# Design review: a minibinder for a Thiocapsa helix-turn-helix protein

The target was a helix-turn-helix domain protein from Thiocapsa.

Target sequence: MNRELSRSEQIGQRLTSTRIRNGWSIEELALHTNGTISKSRISNFEAGLRRPDIEIAEILATTFGDVSAAWLLKLEKSPDSSAQRPKDEPTKIAGQGSVRGFL

Starting binder: QPPFSEEAFTNAIFKPADAYREKHGLSKPSNSELADRAYPYLKRLAKEKGMSLVEVWHYLADPKNEKLVQDIFAKVYAEIEAARQ

In silico complex, binder last:
């Protein structure tokens, strides 16, 4: 039985695709968060049974290193058009015209 | 080379997996299990084609590669069903 994806399910699919892009199993992602987010919690987020709060999304974004928490929560339409959260990327407001740390 | 695309991943993995599942009357797995089971096949294909994983997603999203996609998900769903025994 197929149904329309909820916002939480959409966030979950985004999380799954981003994790696999990084080449990590769900257990490996949990380890990369230093155990801050357990494997079972990640599974629930990916299934859309739970929605990551802002703090969790920030931990995940920091762990991935190349996407923002806002993008993970579907508050932004592109990881490149928002303030990316790389370690050294300066905070920027509109007008730069560059993303992903290429300036 | 194509940028990361959530849409390409959906078109390469979630949509074809759903289509295969519906065609064969299979139970819907979690996103996590589906992705983890599919990942080794994607990684092998990336190595064989000299592609990044993102390039593989765009490659598999191309309708010309439908047979390859169906072959992958036949194996993925067989492994999922075996794990449920």
């Amino acid at each position: 039985m197929n149904r329309e994806l909820s916002r939480s399910e959409q966030i979950g699919q985004r999380l799954t695709s981003t994790r696999i892009r990084n080449g990590w199993s769900i257990e490996e992602l949990a380890l990369h968060t230093n155990g801050t987010i357990s494997k079972s919690r990640i599974s629930n987020f990916e299934a859309g049974l739970r929605r990551p709060d802002i703090e969790i999304a920030e931990i995940l974004a920091t762990t991935f290193g190349d996407v923002s928490a806002a993008w993970l929560l579907k508050l932004e339409k592109s990881p490149d058009s928002s303030a990316q959260r790389p370690k050294d990327e300066p905070t920027k407001i509109a007008g730069q015209g560059s993303v992903r740390g290429f300036l | 080379q194509p940028p990361f695309s959530e849409e390409a991943f959906t078109n390469a993995i979630f949509k074809p997996a759903d289509a295969y599942r519906e065609k064969h009357g299979l139970s819907k797995p979690s996103n996590s299990e589906l992705a983890d089971r599919a990942y080794p096949y994607l990684k092998r294909l990336a190595k064989e084609k000299g592609m990044s994983l993102v390039e593989v997603w765009h490659y598999l999203a191309d309708p010309k590669n439908e047979k390859l996609v169906q072959d992958i998900f036949a194996k993925v769903y067989a492994e999922i069903e075996a794990a449920r025994q």

All structures and binding changes here were predicted by a computational model, not measured.

## Asn31 and the binder's N-terminal region

The first candidate, Asn31Leu, was computed to bind much more weakly than the starting design, which remained the reference. Asn31, in binder helix 2, had hydrogen-bonded to the backbone of target Glu46. Leucine's side chain cannot do that, which may explain why the model found no reliable pose.

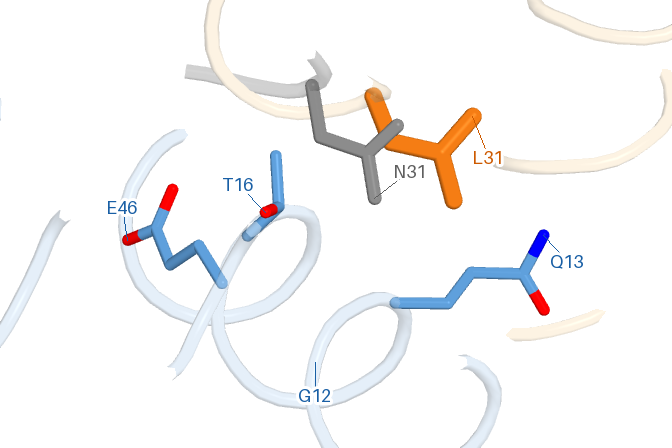
Asn31Leu near target Gln13, Thr16 and Glu46, with the old side chain gray, the new one orange and target residues blue. Here and below, any dashes link polar atoms that lie close in one sampled model; some don't hold up in repeat predictions, and the text doesn't count them.

With Phe4Leu + Phe14Tyr + Glu22Gln, predicted engagement of the target waned. Binder Phe4, in the N-terminal loop, had packed against target Arg21 and Trp71, and Phe14, in helix 1, against target Gln13 and Thr16; Glu22 had no stable contact. The new pose was uncertain, and no single change could be blamed.

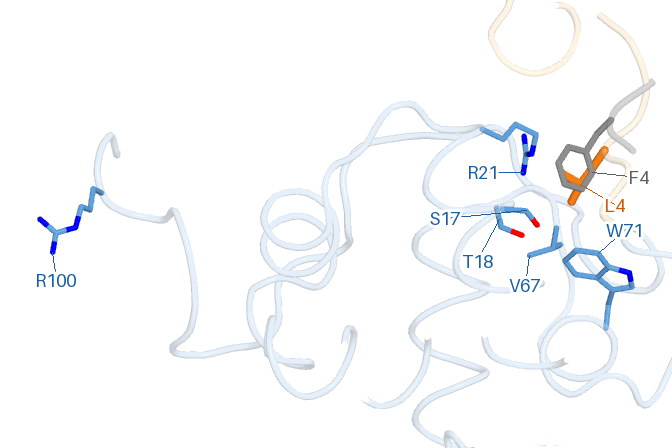
Phe4Leu with target Ser17, Arg21 and Trp71.

Given Pro3Gly + Phe9Met + Tyr39Asp, modelled binding dropped. Binder Pro3 had no lasting contact, but Phe9 had rested on target Ser17 and Ile20, and Tyr39 on target Ile20 and Gly23. Removing both rings around that isoleucine plausibly cost hydrophobic packing, though no dependable complex emerged to show it.

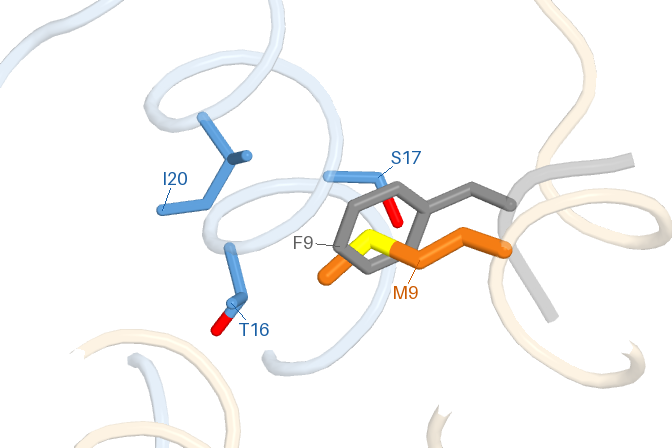
Phe9Met with target Thr16, Ser17 and Ile20.

For Phe9Leu alone, the computation gave far weaker binding. Leucine kept this helix 1 position hydrophobic, yet the binder could not be placed with confidence. The surface at target Ser17 and Ile20 seemed to need the ring's breadth or flat shape.

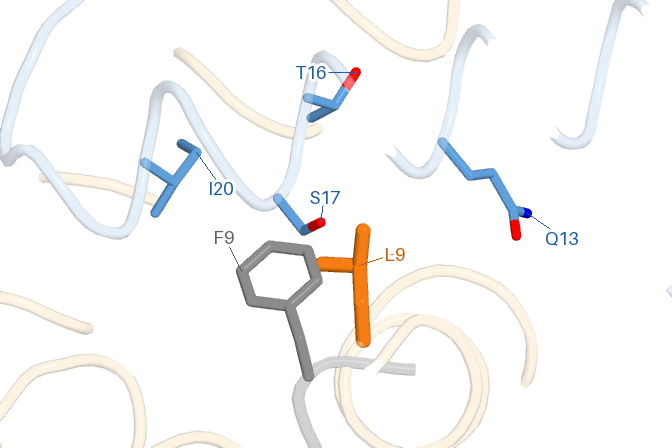
Phe9Leu with target Gln13, Thr16, Ser17 and Ile20.

Predicted engagement by Phe9Gln + Leu53Val + Trp57Gln fell sharply. In binder helix 3, Trp57 had packed on target Ile20 and Arg21, which Leu53 only grazed. Polar amides are poor substitutes for rings on a nonpolar patch, a possible reason that the pose was unresolved.

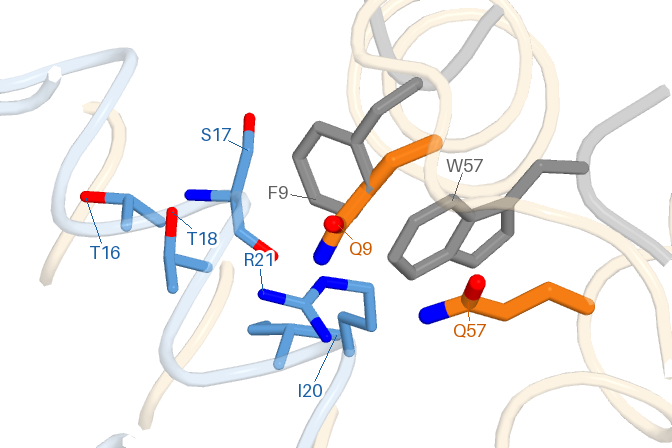
Phe9Gln and Trp57Gln with target Ser17, Ile20 and Arg21.

## The face along target Gln13 to Arg21

Modelled binding rose greatly with Thr10Val, and this candidate became the reference. Both threonine and valine, in binder helix 1, only brushed target Gln13, while binder Trp57 gained packing on target Ser17. Exchanging a hydroxyl for a methyl may have steadied the helix or eased its burial, but the contacts did not explain so large an effect.

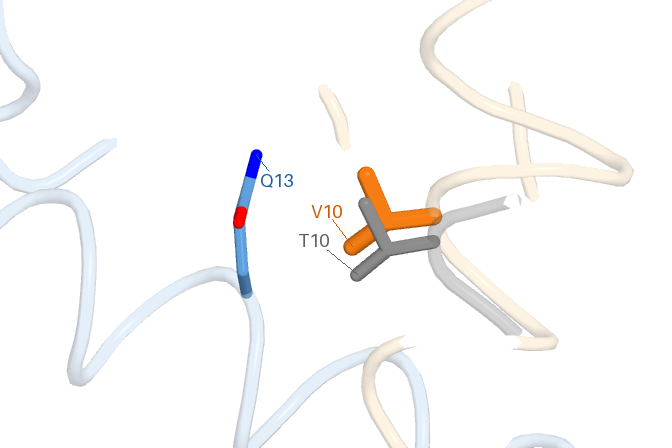
Thr10Val beside target Gln13.

Phe4Ser + Leu53Tyr + Trp57Glu was computed to bind far more weakly than the new reference. There, binder Phe4 covered target Ser17, Thr18, Arg21 and Trp71, Trp57 covered target Ser17, Ile20 and Arg21, and Leu53 was marginal. No trustworthy pose remained, perhaps because target Arg21 lost the rings flanking it.

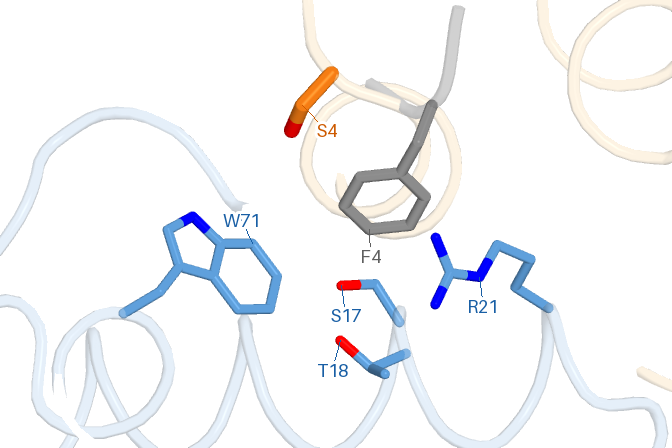
Phe4Ser, laid onto the earlier design's pose, with target Ser17, Thr18, Arg21 and Trp71.

Engagement by Phe9Val + Phe14Ser + Asn31Arg was predicted to wane steeply. These changes removed the rings lying along target Gln13, Thr16, Ser17 and Ile20, and the amide bonded to the backbone of target Glu46. Arginine might have paired with that glutamate, but no credible arrangement was found.

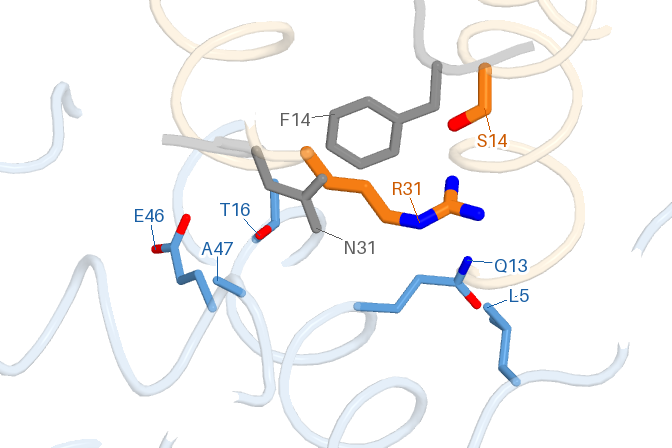
Asn31Arg and Phe14Ser with target Gln13, Thr16 and Glu46.

## Binder helix 2 and the neighboring helix 1 contacts

Given Ala35Gly + Tyr39Arg + Trp57Phe, expected binding rose, and all three changes entered the reference. Binder Arg39 kept tyrosine's packing on target Ile20 and Gly23 and its hydrogen bond to the Gly23 backbone. It also reached target Trp24 and Ser25 and formed a salt bridge with target Glu28. Arginine's long aliphatic stem and charged tip seemed well suited to this partly nonpolar, partly acidic stretch.

Meanwhile, binder Gly35 touched target Ile20 less than alanine had, Phe57 kept target Ile20 and Arg21 but lost Ser17, and Asn31 gained packing on target Thr16. No candidate isolated any of the three changes, so the credit stayed shared.

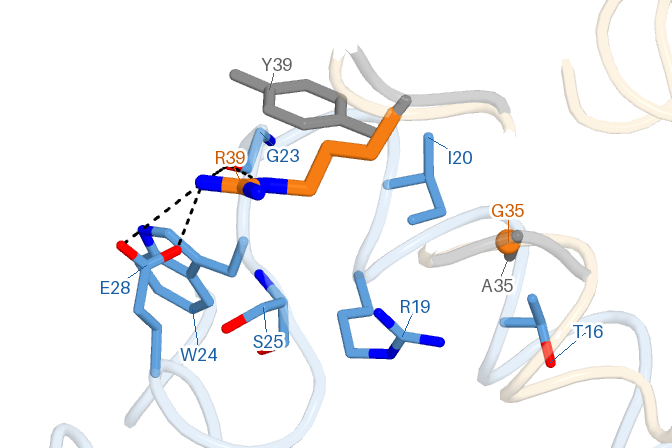
Tyr39Arg and Ala35Gly with target Ile20, Gly23, Trp24, Ser25 and Glu28.

Much weaker binding was computed for Phe14Met + Asp36Glu + Leu42Tyr. Binder Asp36 had formed a salt bridge with target Arg19, packed on Ser25 and hydrogen-bonded to the backbone of Ile26. Glutamate kept the charge but may have been too long. The pose was indeterminate, and losing the Phe14 ring or enlarging Leu42, at the edge of target Ile20, could also have mattered.

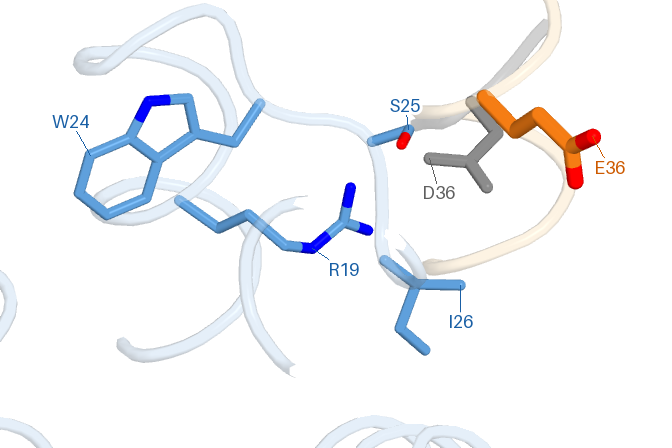
Asp36Glu, laid onto the earlier design's pose, with target Arg19, Ser25 and Ile26.

Modelled engagement by Phe4Met + Glu6Val + Phe9Leu declined steeply, with no reliable placement. Binder Glu6, in helix 1, had packed on target Arg14 and Trp71 and made a salt bridge with the arginine, which valine cannot do. Its importance stayed unclear, since the Phe4 ring also went and Phe9Leu had already fared badly alone.

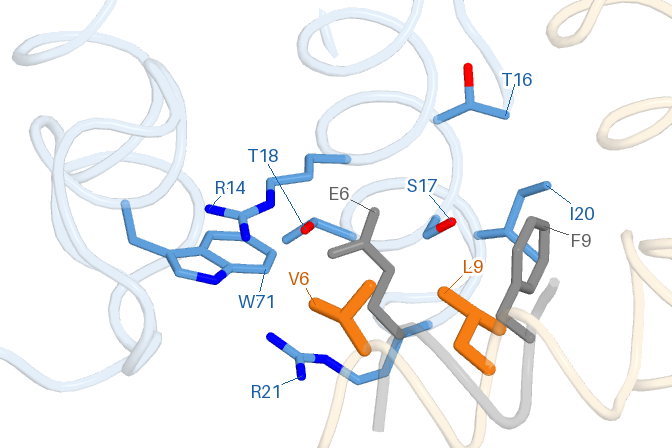
Glu6Val and Phe9Leu with target Arg14, Ser17, Ile20 and Trp71.

With Phe9Ile, predicted binding dropped sharply. Phenylalanine had lain on target Ser17 and Ile20, whereas isoleucine lay on Ser17 and Arg21. Binder Arg39 also lost target Ile20, and Val10 lost target Gln13. Together with the leucine result, this suggested that the ring helped seat the wider interface.

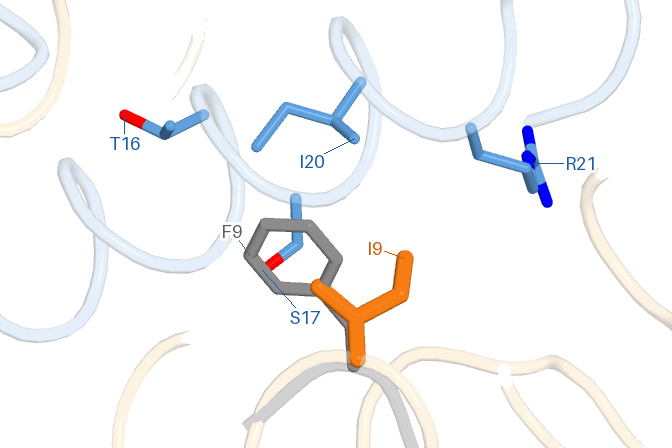
Phe9Ile with target Thr16, Ser17, Ile20 and Arg21.

Ser32Glu was computed to weaken binding greatly. Binder Ser32 had packed on target Ser43 and hydrogen-bonded to target Glu46. Glutamate instead packed on target Ile26, hydrogen-bonded to Ser43 and formed a salt bridge with target Lys39, while binder Asn31 gained a hydrogen bond to target Thr16. These additions apparently could not offset replacing the hydrogen-bond donor to Glu46 with a like charge.

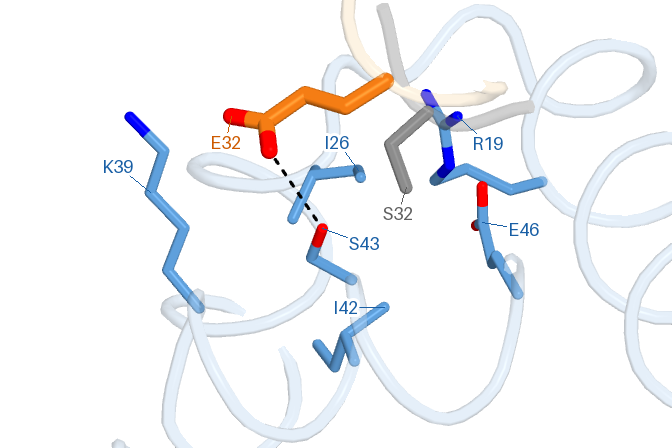
Ser32Glu with target Ile26, Lys39, Ser43 and Glu46.

Predicted engagement by the Asp36Val variant waned severely, leaving no convincing pose. Valine offered neither a charge for target Arg19 nor an acceptor for the backbone of target Ile26. This isolated change suggested that the short carboxylate was an anchor.

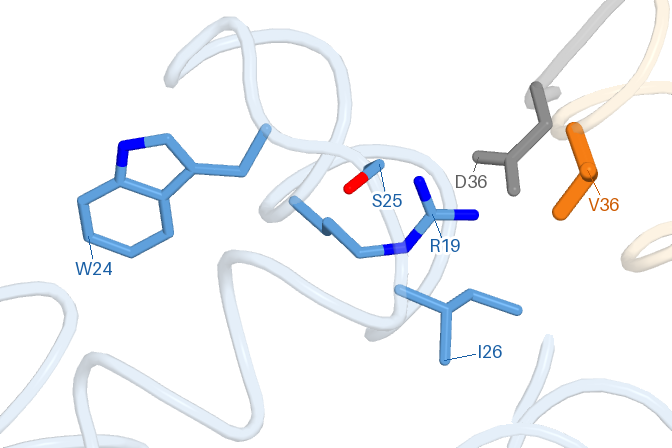
Asp36Val with target Arg19, Trp24, Ser25 and Ile26.

Given Gly35Phe + Arg39Met + Glu55Asp, modelled binding fell a long way, and the complex was poorly defined. Methionine could not reproduce binder Arg39's salt bridge to target Glu28, and a ring replacing Gly35 may have crowded target Ile20. Binder Glu55 had made no steady contact.

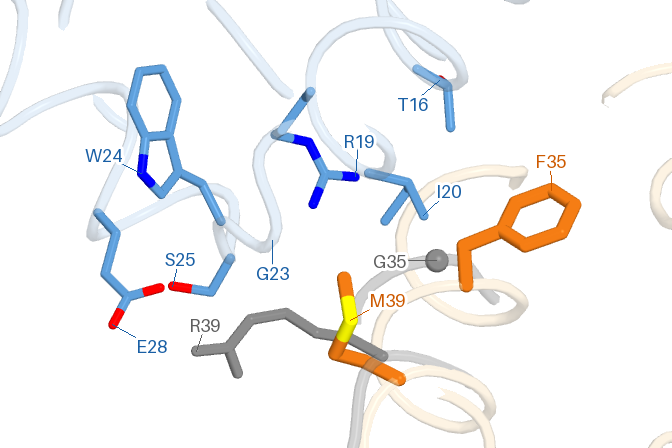
Arg39Met and Gly35Phe with target Ile20, Gly23 and Glu28.

## Binder helix 3 and positions across the interface

The computation gave far weaker binding for Leu53Glu. Binder Leu53 had packed against target Arg21, and a glutamate might have paired with its charge, but no confident geometry resulted. The position probably relied on nonpolar packing, against the arginine's stem or within the binder.

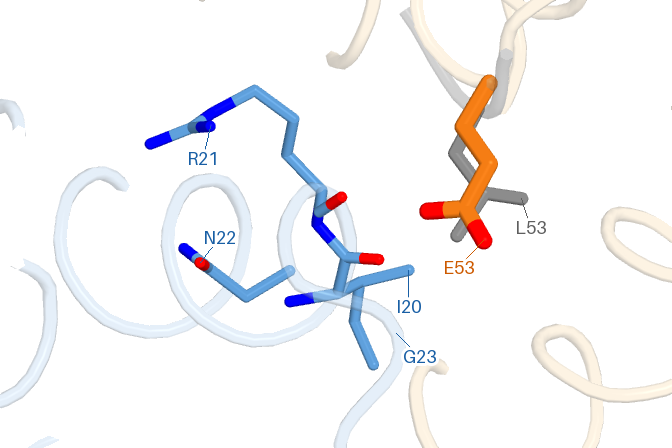
Leu53Glu with target Ile20, Arg21, Asn22 and Gly23.

Engagement by Phe4Leu + Asp36Tyr + Phe57Tyr was predicted to weaken greatly. The candidate gave up the ring against target Trp71 and the salt bridge to target Arg19, and added a hydroxyl to the ring beside target Ile20 and Arg21. Its pose was uncertain, though losing binder Asp36 could have sufficed, judging by Asp36Val.

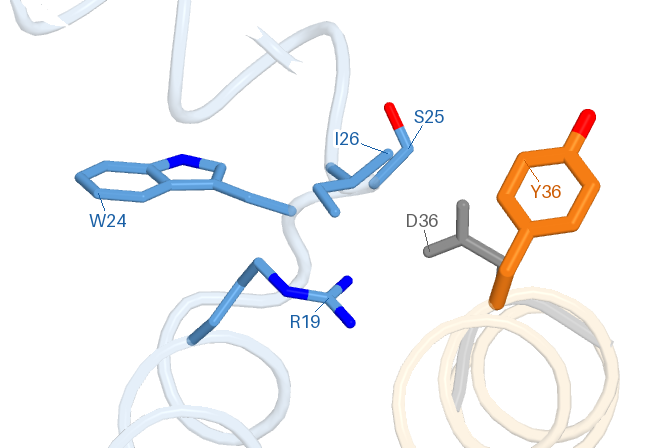
Asp36Tyr, laid onto the earlier design's pose, with target Arg19, Ser25 and Ile26.

With Phe14Ala, expected binding dropped steeply. The ring had packed on target Gln13 and Thr16, whereas alanine held no stable contact. Binder Asn31 also lost its packing on target Thr16 and Glu46 and its hydrogen bond to the Glu46 backbone, suggesting that Phe14 helped position it.

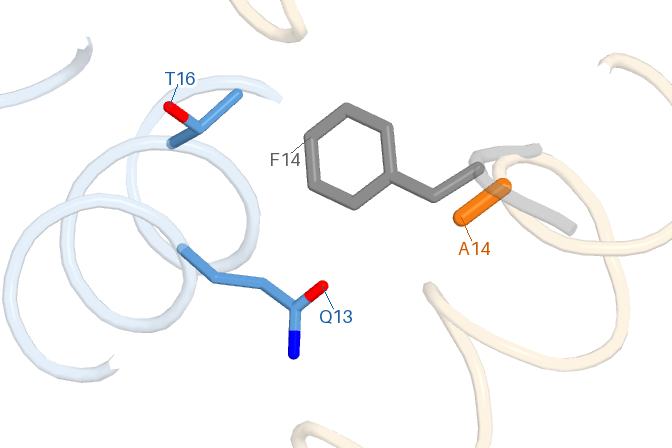
Phe14Ala with target Gln13 and Thr16.

Tighter binding was computed for Lys43Leu + Leu45Ile + Glu66Ala, and all three changes were kept. Binder position 43, in helix 2, only skimmed target Gly23 before and after, while positions 45 and 66, the latter in helix 4, had no steady target contact. The contacts did not account for the gain; an effect on the binder's own fold was one possibility.

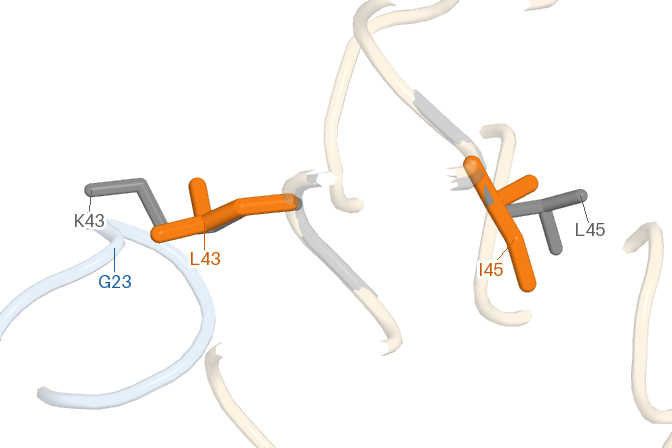
Lys43Leu and Leu45Ile near target Gly23.

## The resulting design

That last candidate was the best overall, with a confidently modelled interface and far stronger predicted binding than the start. It carried Thr10Val + Ala35Gly + Tyr39Arg + Lys43Leu + Leu45Ile + Trp57Phe + Glu66Ala.

Final binder: QPPFSEEAFVNAIFKPADAYREKHGLSKPSNSELGDRARPYLLRIAKEKGMSLVEVFHYLADPKNAKLVQDIFAKVYAEIEAARQ

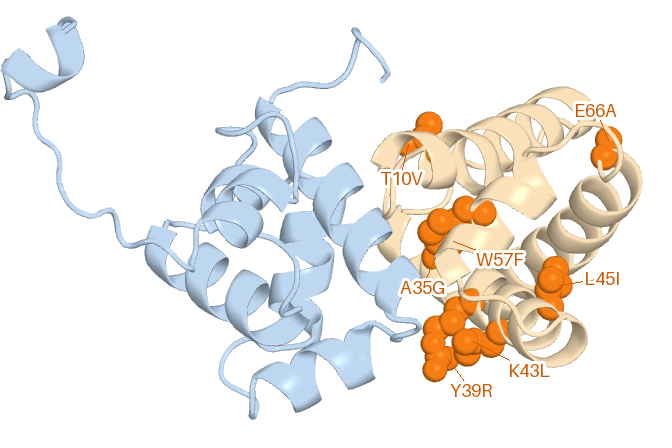
The whole final complex, with the target pale blue, the binder pale orange and side chains that differ from the start as orange spheres.

## What the target wants from a binder

The predictions favored aromatic and nonpolar cover along the target helix from Gln13 to Arg21. Single changes supported keeping binder Phe9 on target Thr16, Ser17 and Ile20, Phe14 on target Gln13 and Thr16, and Leu53 on target Arg21, and preferred valine to threonine at binder position 10. Binder Phe4 and Phe57 also packed around target Arg21, but were varied only in combinations.

Around that patch, the model favored closely fitted polar groups: binder Asp36 for target Arg19 and the Ile26 backbone, and Asn31 and Ser32 for target Glu46. The salt bridges from binder Arg39 to target Glu28 and from binder Glu6 to target Arg14 belonged to the best design, though neither was tested alone.

The changes to avoid, by these predictions, were aliphatic replacements for binder Phe9 or Phe14, nonpolar side chains at Asn31 or Asp36, and glutamate at positions 32 or 53, even with a basic target residue nearby.